Interviewer: The target is a transferase from Eubacteriales: MNTVEEKLKRAQKLITKNISTEEMLEVLKIIGVGMTADEIESYRLWGDYMPLGDEHPYTKSERYLHILWELIDKVPLGINCTFAIPFRQTIAKNLFKKCGEGFVAAEGCRFNYGHQIEVGDNVSWNMGCYVDSKGGVSFGDFAMLTEYVKMGL

The starting minibinder is: GWKKAEVDGFNVWAKVEDKTLTVKVQKSDDKDDNPNVVVLRNAKGFDDLASVTAEKLGDDTVKVVATAKDDDGDVDPDRPVTLQLRLR

Predicted structure:
């Protein structure tokens, strides 16, 4: 029996664009994170602290997807590439403004506003990349960021 | 219009139009003319492009730095956009 594959398939069914609090709690359980509904609903990210101008605050479901992206690199299951790579891809498919086929993000990749990111086909982000998508960012097909690239605006 | 960065082995172009920064990168011998494109929309401080530079880091890897010019024409060296791209 392949418990990692079963966990991934179940997480992928729960992670949708409009993920609910109940679904979020179940995904957290799958990845071994013990948080209550009150804790996750009160959770605020760095992107919530940038309130001025044309900032793009999160909807509740968008915030949940950002939280999952931040958490996968902070749990033991996140080391396992057979889980973590497709887990990040599933988040991107439901969070990014556009996500083509074959998107891969290695561990340690981070961003502030995932819903303002567009990636084409076969885009990859290597370890530790940071994408500041405050105004929106688009990666064309086959764009590859090398390790620890930071896009500074 | 488009500005070109001087770098061996790569064609690197950048443009600012309507506060949108576009960076195009390809190998100089790319037969398909199918560049990697990165677009940053609503790039604050990028009313125009002051410069684009590039540095070859490897046979298929290039670093690109785009530097802003605000609407007063002042260069802001503290707000560059930096990319490192690996091309196929």
């Amino acid at each position: 029996m392949n418990t990692v594959e079963e966990k991934l398939k179940r997480a992928q069914k729960l992670i949708t664009k409009n993920i609910s609090t109940e679904e979020m709690l179940e995904v957290l359980k799958i990845i071994g994170v013990g948080m209550t509904a009150d804790e996750i609903e009160s959770y605020r990210l760095w992107g919530d602290y940038m309130p001025l101008g044309d900032e793009h605050p999160y909807t509740k479901s968008e915030r949940y997807l950002h939280i999952l992206w931040e958490l996968i690199d902070k749990v033991p299951l996140g080391i396992n590439c057979t889980f973590a790579i497709p887990f990040r891809q599933t988040i991107a498919k439901n969070l990014f403004k556009k996500c083509g086929e074959g998107f891969v993000a290695a561990e340690g990749c981070r961003f502030n506003y995932g819903h303002q990111i567009e990636v084409g086909d076969n885009v990859s982000w290597n370890m530790g990349c940071y994408v500041d998508s405050k105004g929106g960012v688009s990666f064309g097909d086959f764009a590859m960021l090398t390790e620890y690239v930071k896009m500074g605006l | 219009g488009w500005k070109k960065a001087e770098v061996d082995g790569f064609n690197v172009w950048a443009k600012v139009e309507d506060k949108t920064l576009t960076v195009k990168v390809q190998k100089s011998d790319d037969k398909d003319d199918n560049p990697n494109v990165v677009v940053l929309r609503n790039a604050k401080g990028f009313d125009d492009l002051a410069s684009v530079t590039a540095e070859k880091l490897g046979d298929d890897t290039v670093k690109v730095v785009a530097t802003a010019k605000d609407d007063d024409g002042d260069v802001d060296p503290d707000r560059p956009v930096t990319l490192q791209l690996r091309l196929r």

Designer: All structures and binding effects here are computed, not measured.

Interviewer: Does the binder bind the target better with L40F?

Designer: No, it is predicted to bind about the same. With either leucine or phenylalanine at this position in its strand 4, the binder has no reliable placement on the target. The starting design remains the incumbent.

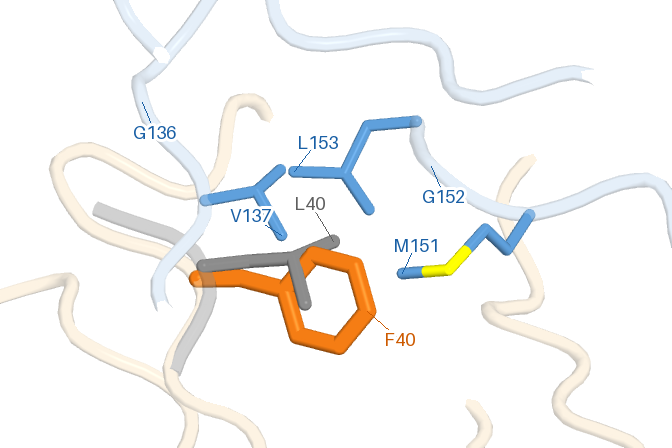
L40F, with the old side chain gray, the new one orange, and target residues including Val137 and Met151 blue. These views use one predicted model apiece and draw its polar contacts as dashes; the text goes by what most predictions agree on, which may be fewer bonds.

Interviewer: Rate R41H as a modification to the binder's binding.

Designer: Neutral, by prediction. Histidine replaces a long, positive arginine in a binder loop, but there is still no settled complex to interpret. The incumbent stays.

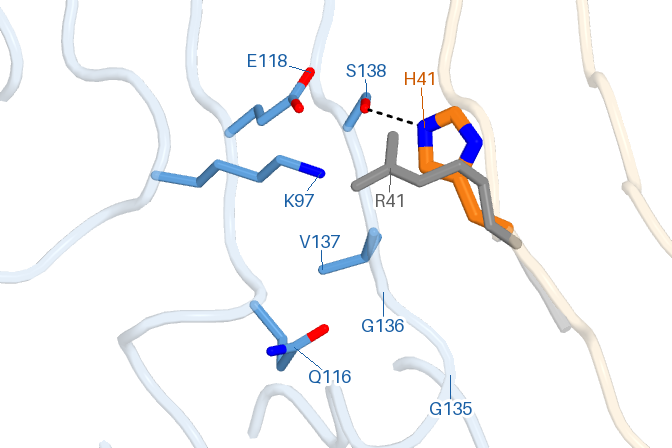
R41H, with target residues Gly136, Val137 and Ser138.

Interviewer: Does the Q84E variant weaken or strengthen the association?

Designer: It is expected to do neither. Adding a negative charge to binder strand 7 leaves the placement uncertain, and the mutation is dropped.

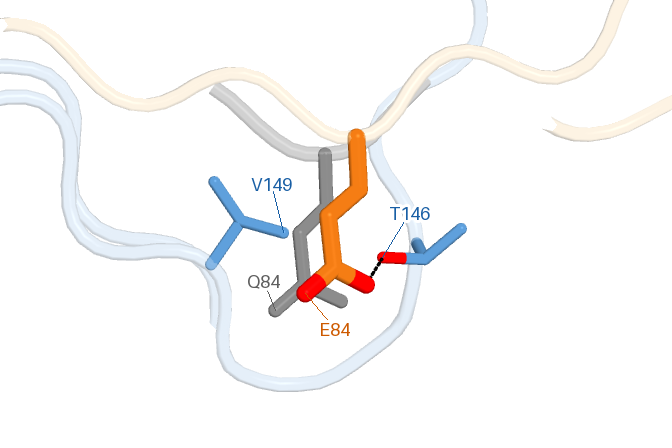
Q84E, with target residues Thr146 and Val149.

Interviewer: Can you tell me whether N36V, V39I and R41H together damage the interface?

Designer: No, predicted binding improves greatly, and this becomes the incumbent. A defined interface appears. In binder strand 4, Val36 rests against target Ala143, and Ile39 forms a backbone hydrogen bond with target Ser138. Binder His41 pairs its backbone with target Gly136, lies against that residue and target Val137, and hydrogen-bonds to target Ser138.

Valine and isoleucine favor extended strands, so they may help the binder align with the target's backbone. No mutation can take sole credit, though, and R41H alone is not enough.

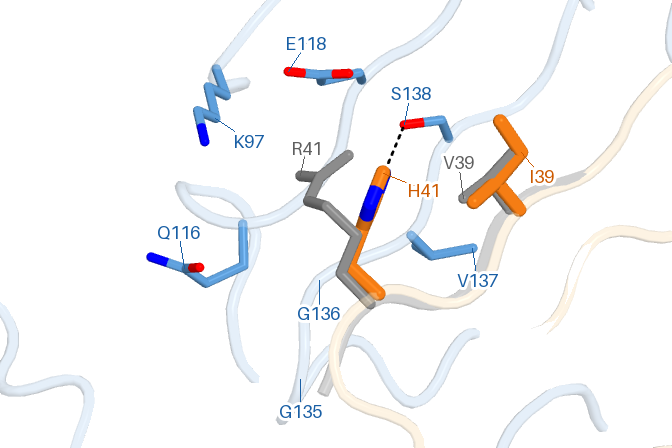
R41H and V39I, with target residues Gly136, Val137 and Ser138.

Interviewer: Does it bind better with V38I, I39T and F46W?

Designer: Yes, it is predicted to, and all three carry forward. Binder Ile38 keeps valine's contact with target Phe139 and also reaches target Ala143. Binder Thr39 retains the backbone bond to target Ser138, while binder Trp46, in a loop, meets target Leu153 as phenylalanine does. Binder Arg86 gains contact with target Thr146. Fuller hydrophobic packing may explain the gain, but the contributions aren't separated.

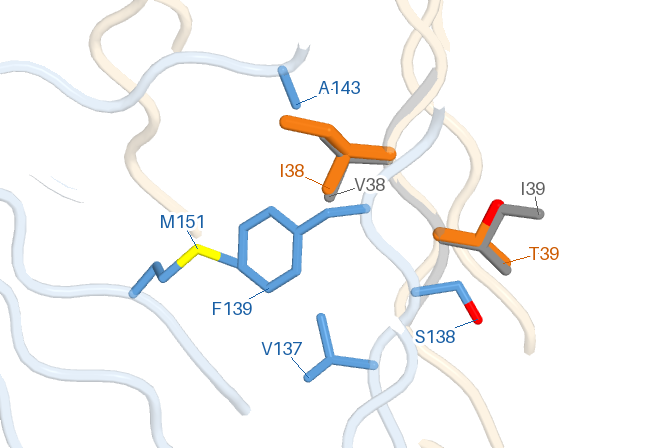
V38I and I39T, with target residues Ser138, Phe139 and Ala143.

Interviewer: How would you rate T39Y, T82Q and Q84L?

Designer: Very harmful, according to the prediction, so the incumbent stays. The binder no longer has a dependable position. In the incumbent, its Thr39 pairs with target Ser138, its Thr82 grazes target Val149 through Met151, and its Gln84 bonds to target Thr146 through both backbone and side chain. Leucine cannot make that side-chain bond, which may contribute, although either other mutation could matter too.

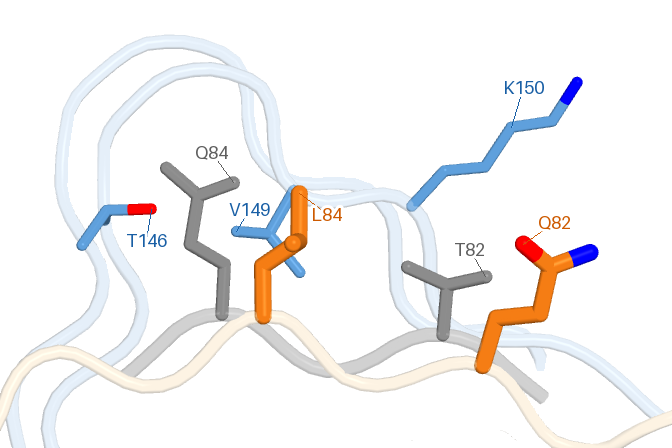
Q84L and T82Q, with target residues Thr146, Val149 and Lys150.

Interviewer: Does Q84Y alone weaken or strengthen the association?

Designer: It sharply weakens the modelled association and is dropped. Binder Tyr84 keeps the backbone pairing with target Thr146 and touches target Val149, but glutamine's side-chain hydrogen bond to that threonine is gone. Elsewhere, binder Asn42 gains a bond to the backbone of target Gly135, and binder Leu40 loses target Val137. I infer that, once the interface exists, a flexible amide suits this spot better than a bulky ring.

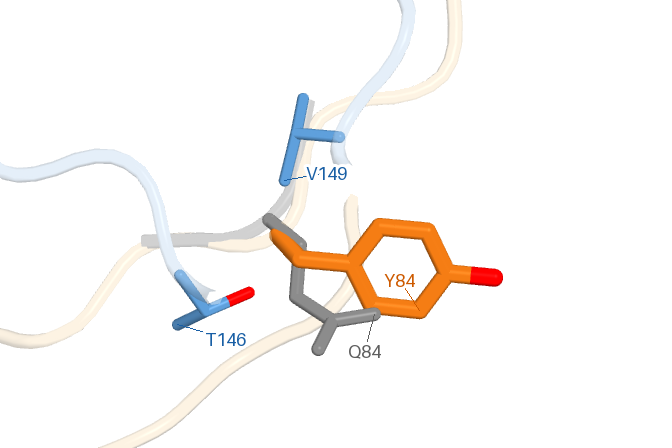
Q84Y, with target residues Thr146 and Val149.

Interviewer: Would T82E damage the interface?

Designer: No, it is expected to benefit binding, and it joins the incumbent. Like threonine, binder Glu82 in strand 7 only skims target Lys150 and Met151. Attraction to the positive lysine is plausible, but the contacts don't establish a cause. Binder Asn42 gains its bond to target Gly135, while binder Leu40 loses target Val137 and Met151. Similar shifts accompany Q84Y, so they are a poor guide to either outcome.

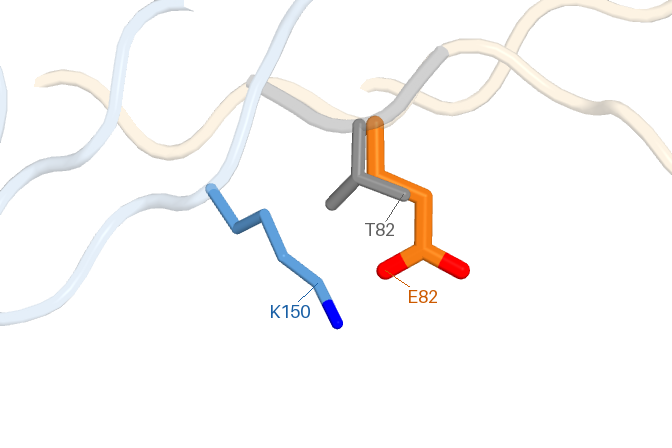
T82E, with target residue Lys150.

Interviewer: Is binding better with V36I, V37N and T39Y?

Designer: No, it is computed to be far worse, and none is kept. Along binder strand 4, position 36 still touches target Phe142 and Ala143, and positions 37 and 39 keep their backbone bonds to target Gly140 and Ser138. Binder Tyr39 even adds packing against that serine, and binder Gln84 reaches target Val149.

These contacts don't account for the loss. Asparagine may support the strand less well than valine. T39Y also appears in an earlier variant that fares badly, again with other mutations.

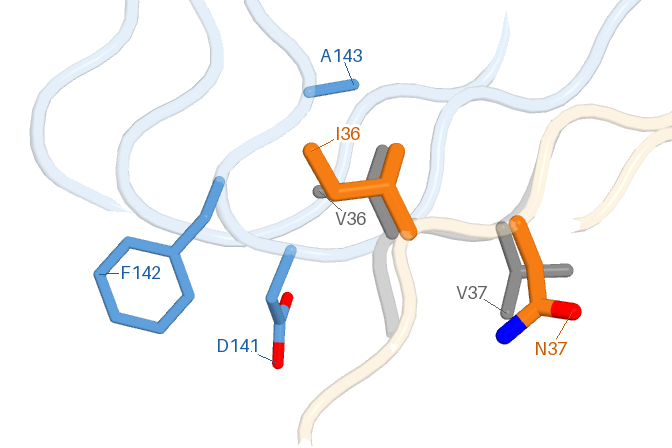
V36I and V37N, with target residues Asp141, Phe142 and Ala143.

Interviewer: Rate L40F on the present incumbent.

Designer: Beneficial, by prediction, and it carries forward. Binder Leu40 touches target Gly152 and Leu153; phenylalanine keeps both and extends to target Val137 and Met151. The larger ring probably fills this hydrophobic patch better, even though binder Asn42 loses its bond to target Gly135. The same mutation is neutral in the starting design, which suggests that it helps only once other residues hold the binder in place.

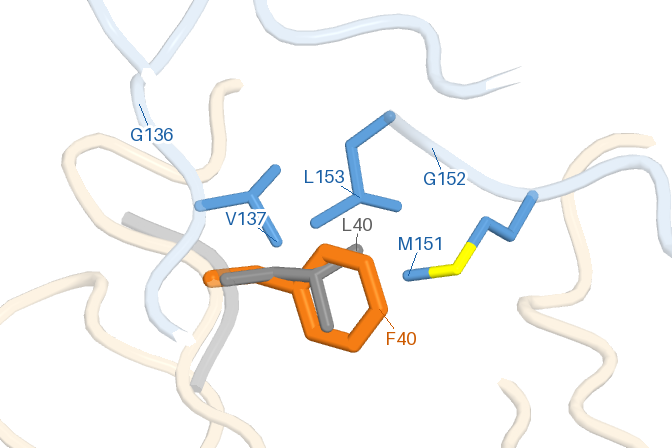
L40F, with target residues Val137, Met151, Gly152 and Leu153.

Interviewer: Do T39I, P80A and L83F weaken or strengthen the association?

Designer: Neither, as modelled, so the incumbent stands. Binder position 39 keeps its backbone bond to target Ser138, and binder loop position 80 makes no lasting contact as proline or alanine. In binder strand 7, Phe83 meets target Met151 just as leucine does, so the ring finds no new partner.

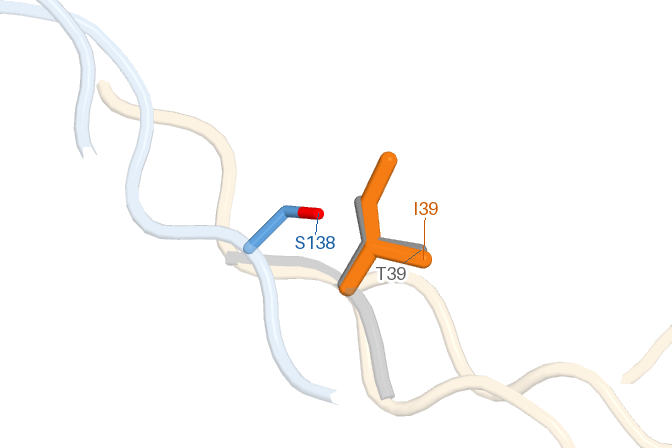
T39I, with target residue Ser138.

Interviewer: Can you tell me whether F40I, R86Q and L87V damage the interface?

Designer: Yes, predicted binding suffers badly, and they are dropped. Binder Ile40 loses the ring's contact with target Gly152. Binder Gln86 keeps the backbone bond and packing with target Met144, but lacks arginine's reach to target Thr146. Binder Val87 gives up leucine's faint touch on target Met144, and binder His41 loses target Val137. All three side chains shrink, so thinner packing is a reasonable inference, without singling one out.

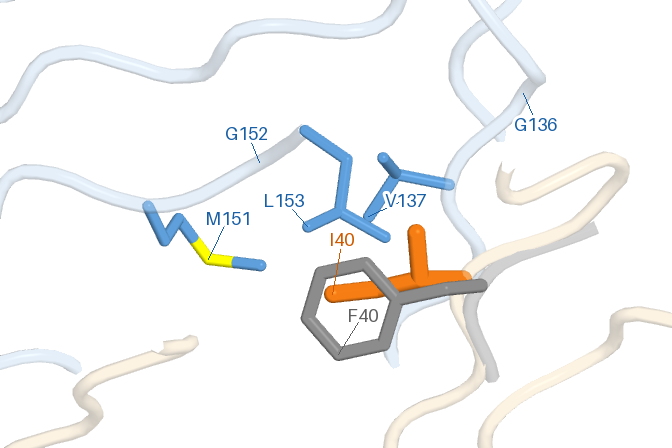
F40I, with target residues Val137, Met151, Gly152 and Leu153.

Interviewer: Does the binder do better with T39I alone?

Designer: No, expected binding is about the same, and threonine stays. The backbone bond to target Ser138 persists, and binder Ala43 gains contact with target Leu153 to no evident benefit. Threonine and isoleucine both branch at the beta carbon, which may matter more here than polarity.

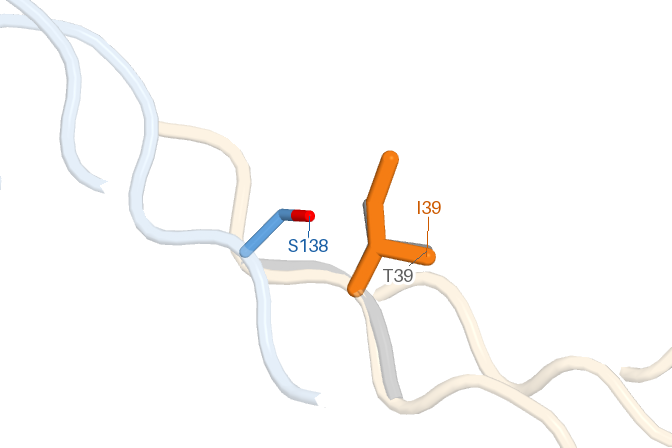
T39I, with target residue Ser138.

Interviewer: How do you rate V36I, V81A and L87F?

Designer: Harmful, the prediction says, so the incumbent is unchanged. Binder Ile36 adds target Phe142 to its contact with target Ala143, and binder Asn42 regains its bond to target Gly135. But where binder Val81 sits against target Leu153, alanine only brushes it and target Gly152. Binder Phe87 loses the slight contact with target Met144, and binder Arg88 loses target Phe142. Trimming the valine may leave a gap, though that isn't isolated.

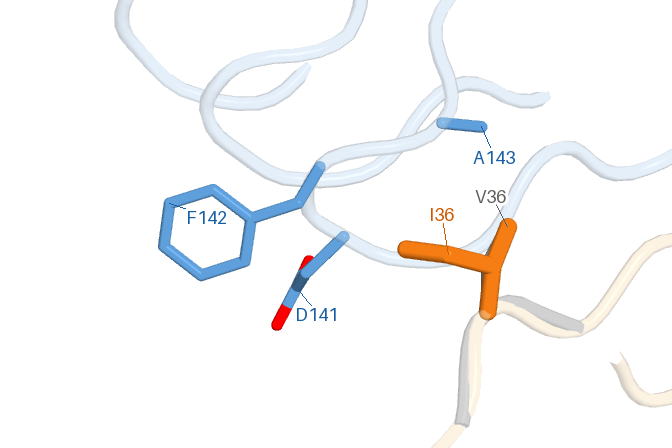
V36I, with target residues Asp141, Phe142 and Ala143.

Interviewer: Does P80A alone weaken or strengthen the association?

Designer: It is predicted to do neither and isn't kept. Neither residue in this binder loop engages the target consistently, which fits the lack of effect.

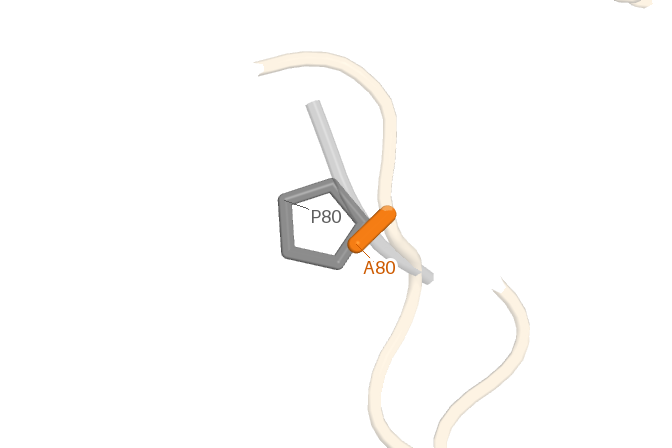
P80A, with no target residue near enough to be drawn.

Interviewer: Which design is best overall?

Designer: The one carrying N36V, V38I, V39T, L40F, R41H, F46W and T82E. It has a confidently modelled interface and far better predicted binding than the start.

Its sequence is: GWKKAEVDGFNVWAKVEDKTLTVKVQKSDDKDDNPVVITFHNAKGWDDLASVTAEKLGDDTVKVVATAKDDDGDVDPDRPVELQLRLR

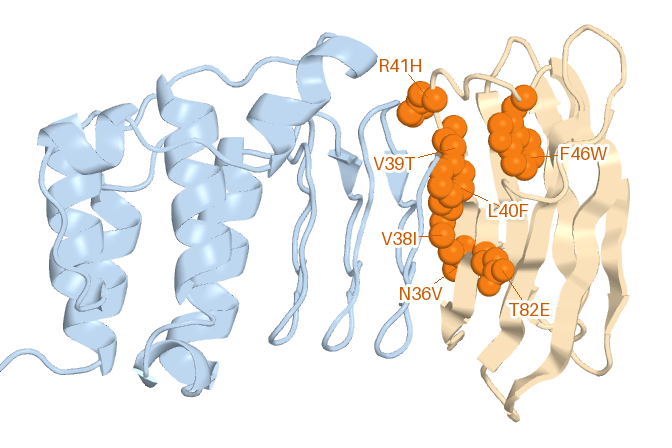
The final complex, with the target pale blue, the binder pale orange, and side chains that differ from the start as orange spheres.

Interviewer: What does this target want from a binder?

Designer: The predictions favor backbone pairing along two stretches: binder Val37, Thr39 and His41 with target Gly140, Ser138 and Gly136, and binder Gln84 and Arg86 with target Thr146 and Met144.

Around these they favor hydrophobic side chains. Binder Phe40, spanning target Val137 and Met151 through Leu153, has the most direct support. Binder Val36 and Ile38 cover target Ala143 and Phe139, binder Trp46 and Val81 meet target Leu153, and binder Leu83 and Leu85 meet target Met151 and Leu145. Among the binder's polar positions, they favor hydrogen-bonding histidine at 41 and glutamine at 84, with glutamate at 82. Binder position 39 accepts threonine or isoleucine, and 80 accepts proline or alanine.

They argue against tyrosine at binder position 84. Less certainly, because those mutations come in groups, they also discourage leucine there, tyrosine at 39, asparagine at 37, and smaller side chains at 40, 81 and 86.